The target is phosphoenolpyruvate--glycerone phosphotransferase from Pseudomonadota.

Target sequence: MPESNGHGRARVSIVIVSHSPAVAKGTADLVRQMTGDDIGLEWCGGDPAGGLGSDAEAIGAAIEKVWSKSGVAIFVDLGGTEMNVELAIERMPQERRRKVVVCDAPIVEGAVVAGNLALSGANLRKIRSSVEEQSGI

Starting antibody Fv, numbered sequentially along each chain: VH: EVQLVESGGGLVQPGGSLRLSCAASGFTVSEYLMTWVRQAPGKGLEWVSYILPRRNRMYYADSVKGRFTISRDNSKNTLYLQMNSLRAEDTAVYYCARLVALGSSIVFAVWGQGTLVTVSS VL: DIQMTQSPSSLSASVGDRVTITCQASQDIGKKLNWYQQKPGKAPKLLIYDASKLQTGVPSRFSGSGSGTDFTFTISSLQPEDIATYYCQQNYDFPLTFGQGTKVEIK

All structures and binding effects here are predictions from modelled interfaces, not measurements.

Would VH Y32R, VH V100T and VL Y92K help or hurt the interaction? VH Y32 and V100 graze target R97 and E90 respectively, while VL Y92 lies along target A49 to L52, making backbone hydrogen bonds.

They are predicted to help, and this mutant becomes the incumbent, the design that new substitutions build on. VH R32 packs against target E90 and VH T100 hydrogen-bonds to it. VL K92 has no stable contact, but VL K32 gains a salt bridge to target D55. Engaging these acids may outweigh the packing lost around target L52.

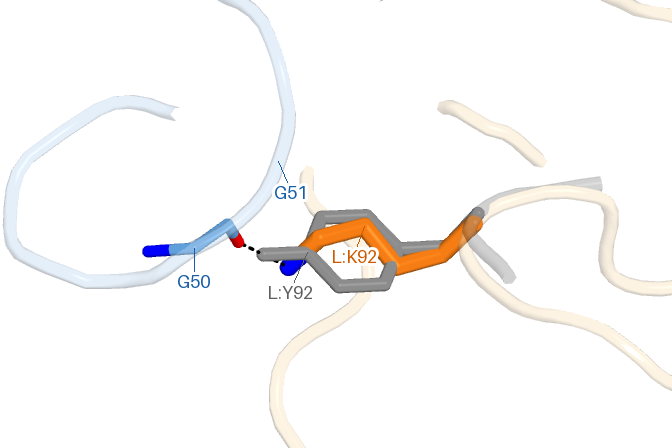
VL Y92K near target G50 and G51, with the old side chain overlaid in gray, the new one orange and target residues blue. Here and below, any dashes link polar atoms that lie close in one sampled model; a bond that most other predictions lack is treated as absent in the text.

Is the mutant with VH N56G, VH I106V and VL N91H a stronger binder than the incumbent? Only VH I106 has a steady partner, target L87.

Yes, it is predicted to be stronger, and all three substitutions carry forward. Valine still meets target L87 and the other two remain unengaged, so the contacts do not explain the gain.

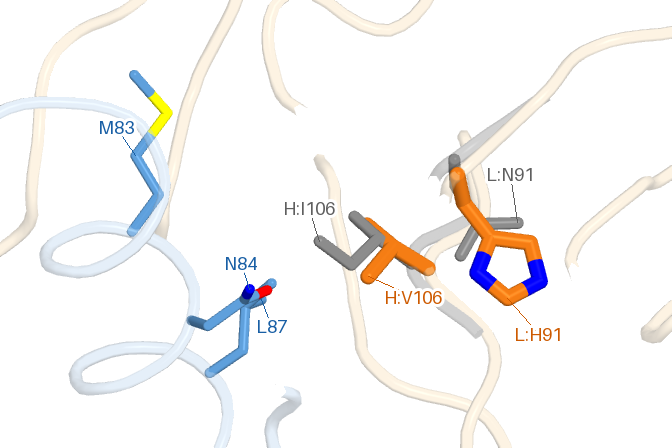
VH I106V and VL N91H beside target M83, N84 and L87.

Compared with the incumbent, do VH L33V, VH Y59F and VL F94M improve binding? All three original residues touch target M83, and VH Y59 also hydrogen-bonds to target G79 and E82.

No, predicted binding is on a par, and the incumbent stays. VH V33 preserves its packing, VH F59 loses the hydrogen bonds, and VL M94 turns to target L52. A new hydrogen bond from VH R54 to the target V100 backbone may offset the losses.

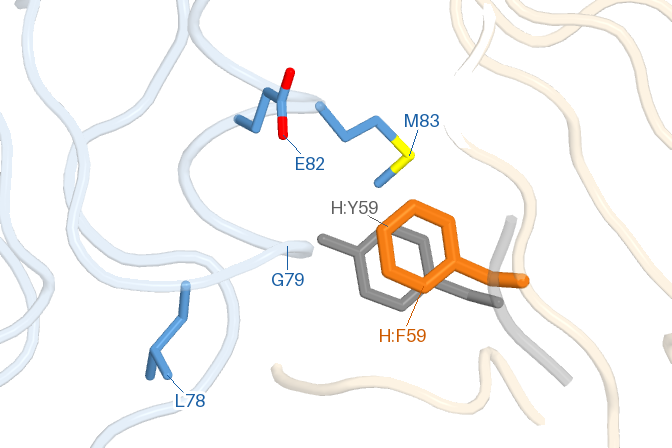
VH Y59F with target L78, G79, E82 and M83.

Could VH R32H and P53A boost binding? VH R32 rests against target E90, near the like-charged R97, and VH P53 against target E86.

No, they are expected to reduce it. Histidine hydrogen-bonds to target E90, but alanine scarcely reaches target E86. Losing arginine's charge or proline's packing and rigidity could be responsible.

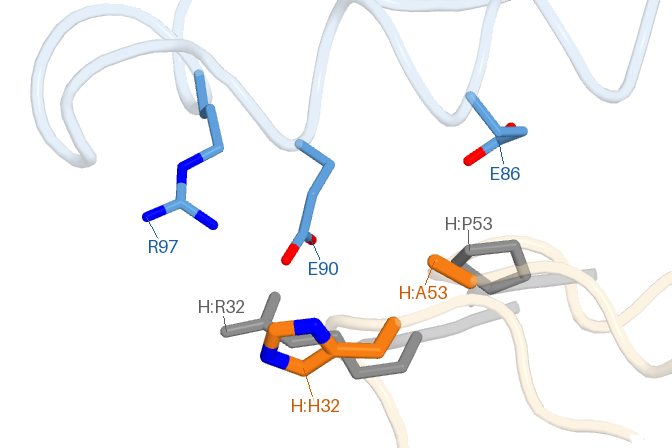
VH R32H and P53A near target E86, E90 and R97.

How do VH R54K and Y59F change binding? VH R54 forms a salt bridge with target E86, and VH Y59 hydrogen-bonds to target G79 and E82.

They erode predicted binding. Lysine keeps the bridge, while phenylalanine packs without the hydrogen bonds. Since Y59F also appeared in a neutral mutant, suspicion falls on lysine's more limited hydrogen bonding, though neither substitution is isolated.

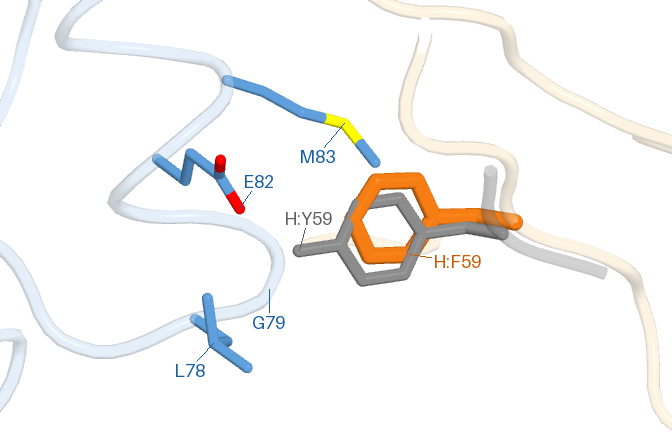
VH Y59F beside target L78, G79, E82 and M83.

Would VH L33Y, VH S104G and VL D28W help or hurt? VH L33 contacts target M83 and L87, VH S104 meets target E57, and VL D28 has no regular partner.

They hurt badly in the prediction. VL W28 reaches target A49, but VH Y33 loses target L87, VH G104 only skims the surface, and VH L52, R57 and Y59 each lose some packing. The bulky tyrosine may crowd the hydrophobic centre.

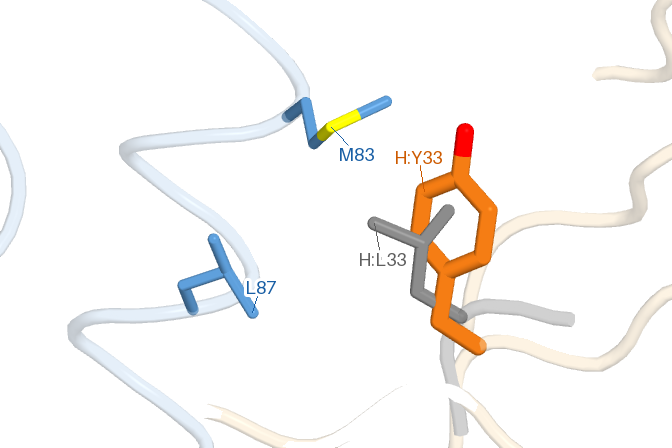
VH L33Y with target M83 and L87.

Is the mutant with VL K31S and F94Y a stronger binder than the incumbent? VL K31 makes no lasting contact, while VL F94 sits against target G80 and M83.

Yes, it is computed to be stronger and becomes the incumbent. Tyrosine keeps the ring's contacts and adds packing and a hydrogen bond with target N84. Salt bridges also form from VH R55 to target D104 and from VL K92 to target D47. With VL S31 unengaged, the added tyrosine hydroxyl is a plausible but unproven cause.

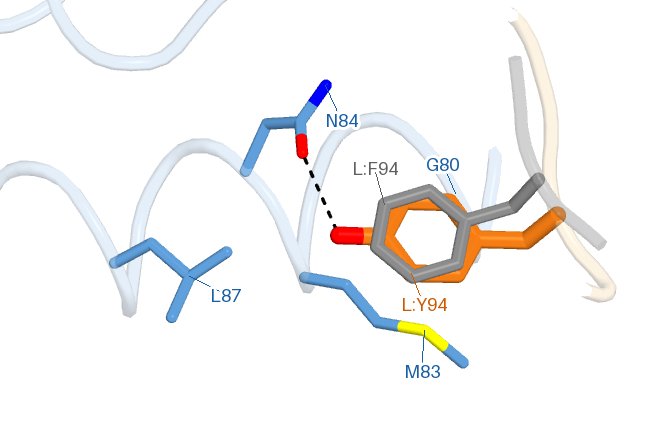
VL F94Y among target G80, M83, N84 and L87.

Do VH E31D, VH S104D and VL D93E improve on the incumbent? VH E31 forms a salt bridge with target R97, VH S104 brushes target D55 and E57, and VL D93 grazes target H19.

No, predicted binding declines sharply. The shorter VH D31 loses its bridge, VH D104 sits near the like-charged target E57, and VL K92 parts from target D47. Lost attraction and added repulsion probably combine.

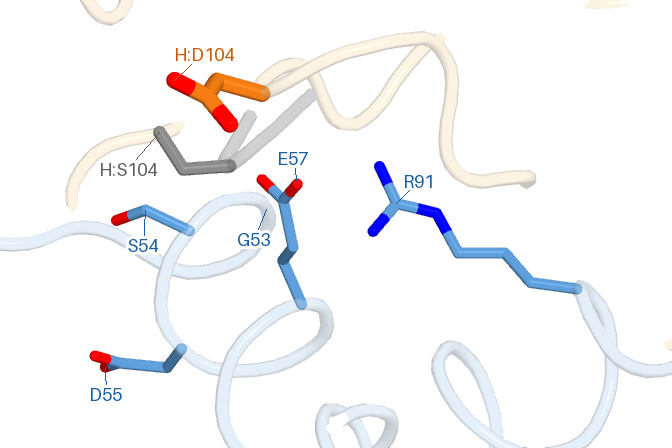
VH S104D near target G53, S54, D55, E57 and R91.

Could VH R32W, L33I and V106S boost binding? In the incumbent, VH R32 forms a salt bridge with target E90, VH L33 covers target M83 and L87, and VH V106 also meets target L87.

No, they are expected to reduce it greatly. Tryptophan cannot keep the bridge, isoleucine trades target M83 for E86, and serine hardly reaches target L87. VL Y94 also loses its hydrogen bond. Both charge pairing and hydrophobic burial seem to suffer.

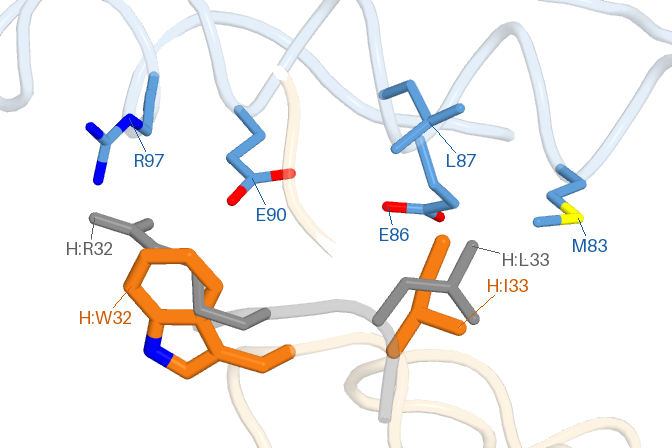
VH L33I and R32W with target M83, E86, L87, E90 and R97.

How do VH L52V, G103S and S104N change binding? VH L52 lies against target E82, M83 and E86, the VH G103 backbone hydrogen-bonds to target R91, and VH S104 skims target D55 and E57.

They erode modelled binding. The backbone bond survives and VH N104 adds a hydrogen bond to target E57, but valine nearly loses touch with leucine's partners. That gap, with the loss of the VL K92 salt bridge, may outweigh the gain.

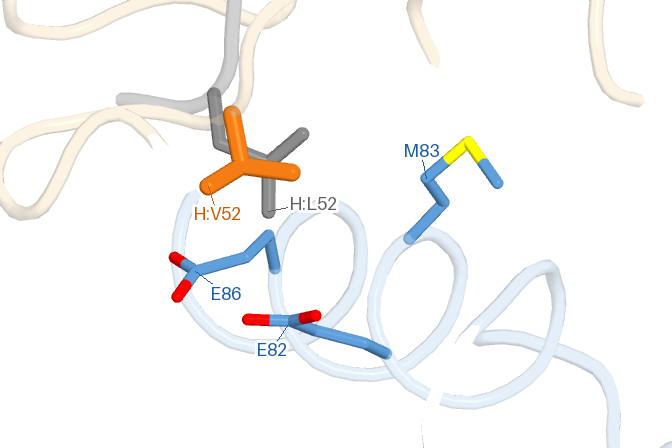
VH L52V beside target E82, M83 and E86.

Would VH R54N, R57N and V106L help or hurt? VH R54 pairs with target E86 and bonds to the target backbone at R97 and V100. VH R57 pairs with target E82 and D104, and VH V106 touches target L87.

They are predicted to hurt severely. VH N54 disengages, VH N57 holds target E82 without a salt bridge, and the pose shifts. Leucine extends to target E90 and R91, which apparently cannot compensate for removing positive charge from beside these acids.

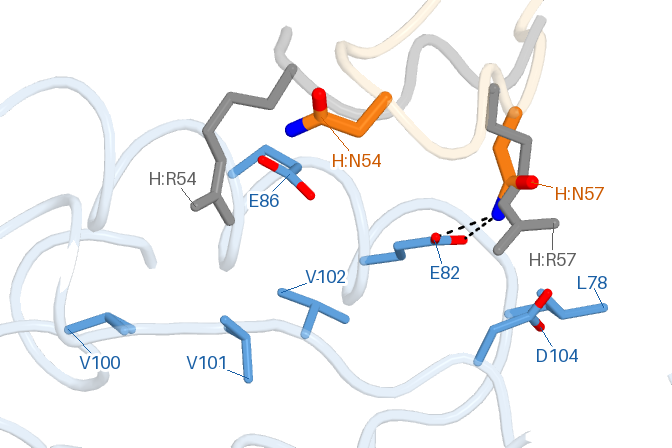
VH R57N and R54N with target L78, E82, E86, V100, V101, V102 and D104.

Is the mutant with VH R32H, VH P53S and VL D93E a stronger binder than the incumbent? VH R32 pairs with target E90, VH P53 rests on target E86, and VL D93 brushes target H19.

No, it is predicted to be weaker. Histidine and serine hydrogen-bond to target E90 and E86, but the salt bridges to both vanish, and VH R55 exchanges target E132 for E82. Neutral hydrogen bonds may be poor replacements for charge pairs here.

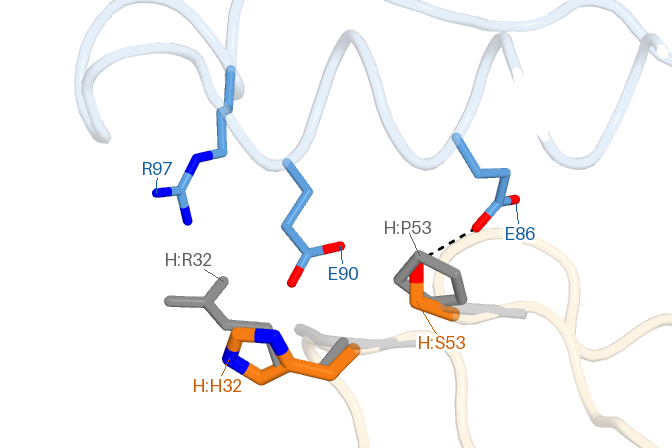
VH R32H and P53S near target E86, E90 and R97.

Do VH R32L and Y59H improve binding over the incumbent? VH R32 bridges to target E90, and VH Y59 lies over target G79 and M83.

No, computed binding declines. Leucine merely packs against target E90, although VH R98 takes up a bridge to it, and histidine only grazes target E82. The lost tyrosine packing may contribute.

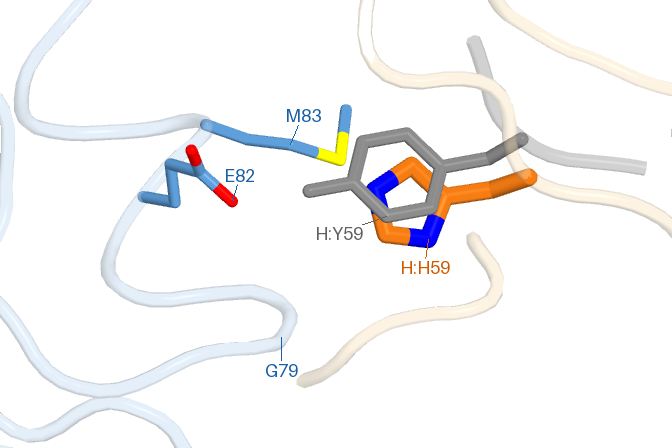
VH Y59H with target G79, E82 and M83.

Could VH R32K and Y50V boost binding? VH R32 both packs and pairs with target E90, while VH Y50 contacts target M83.

No, they are expected to reduce it. Lysine keeps the bridge without the packing, valine still touches target M83, and VH R55 loses its bridge to target D104. The smaller side chains may fit less snugly.

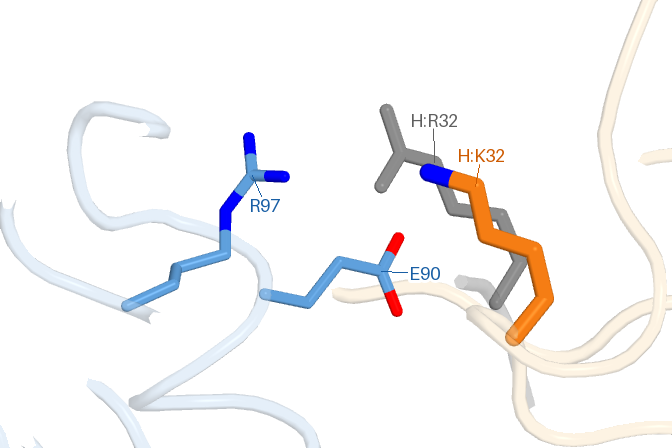
VH R32K beside target E90 and R97.

How do VH R54I and VL Y94Q change binding? VH R54 holds target E86, I89 and nearby backbone, while VL Y94 engages target G80, M83 and N84.

They erode predicted binding. Isoleucine packs against target E86 and I89 but gives up arginine's salt bridge and bonds to the target backbone. Glutamine retains only target G80. Either loss could explain the decline.

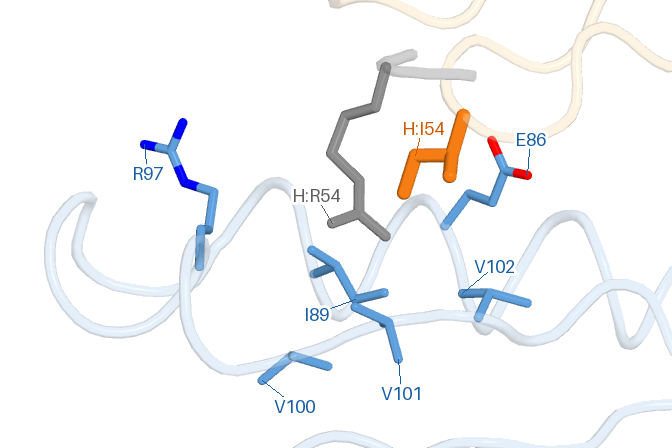
VH R54I among target E86, I89, R97, V100, V101 and V102.

The best design overall carries VH Y32R, N56G, V100T and I106V with VL K31S, N91H, Y92K and F94Y. It is predicted to bind far better than the start, with a confidently modelled interface.

Its sequence: VH: EVQLVESGGGLVQPGGSLRLSCAASGFTVSERLMTWVRQAPGKGLEWVSYILPRRGRMYYADSVKGRFTISRDNSKNTLYLQMNSLRAEDTAVYYCARLTALGSSVVFAVWGQGTLVTVSS VL: DIQMTQSPSSLSASVGDRVTITCQASQDIGSKLNWYQQKPGKAPKLLIYDASKLQTGVPSRFSGSGSGTDFTFTISSLQPEDIATYYCQQHKDYPLTFGQGTKVEIK

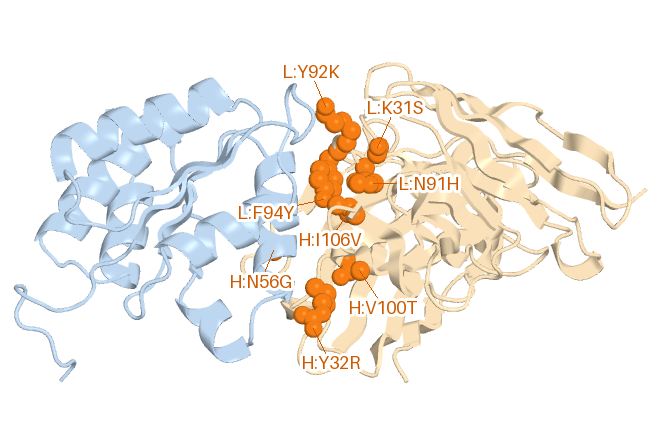
The whole final complex, with the target pale blue, the binder pale orange and side chains that differ from the start as orange spheres.

The predictions favor a fitted hydrophobic centre surrounded by complementary charges. VH L33, Y50, L52, Y59 and V106 cover target M83 and L87, while VL Y94 supplies both an aromatic ring and a hydrogen bond to target N84. Around them, arginines suit the target's acids: VH R32 at E90, VH R54 at E86, VH R55 at D104 and E132, and VH R57 at E82 and D104. VL K32 and K92 pair with target D55 and D47, VH T100 offers a hydroxyl to target E90, and VH E31 appears to need glutamate's length to reach target R97.

Because the substitutions came in groups, rules for single positions remain inferences. The predictions argue against replacing the arginines at VH 32, 54 and 57 or the proline at VH 53, shrinking VH Y50 or L52, putting a bulky ring at VH 33, making VH 106 polar, or placing an acid at VH 104 beside target E57. They favor new hydrogen bonds most when existing salt bridges and central packing stay intact.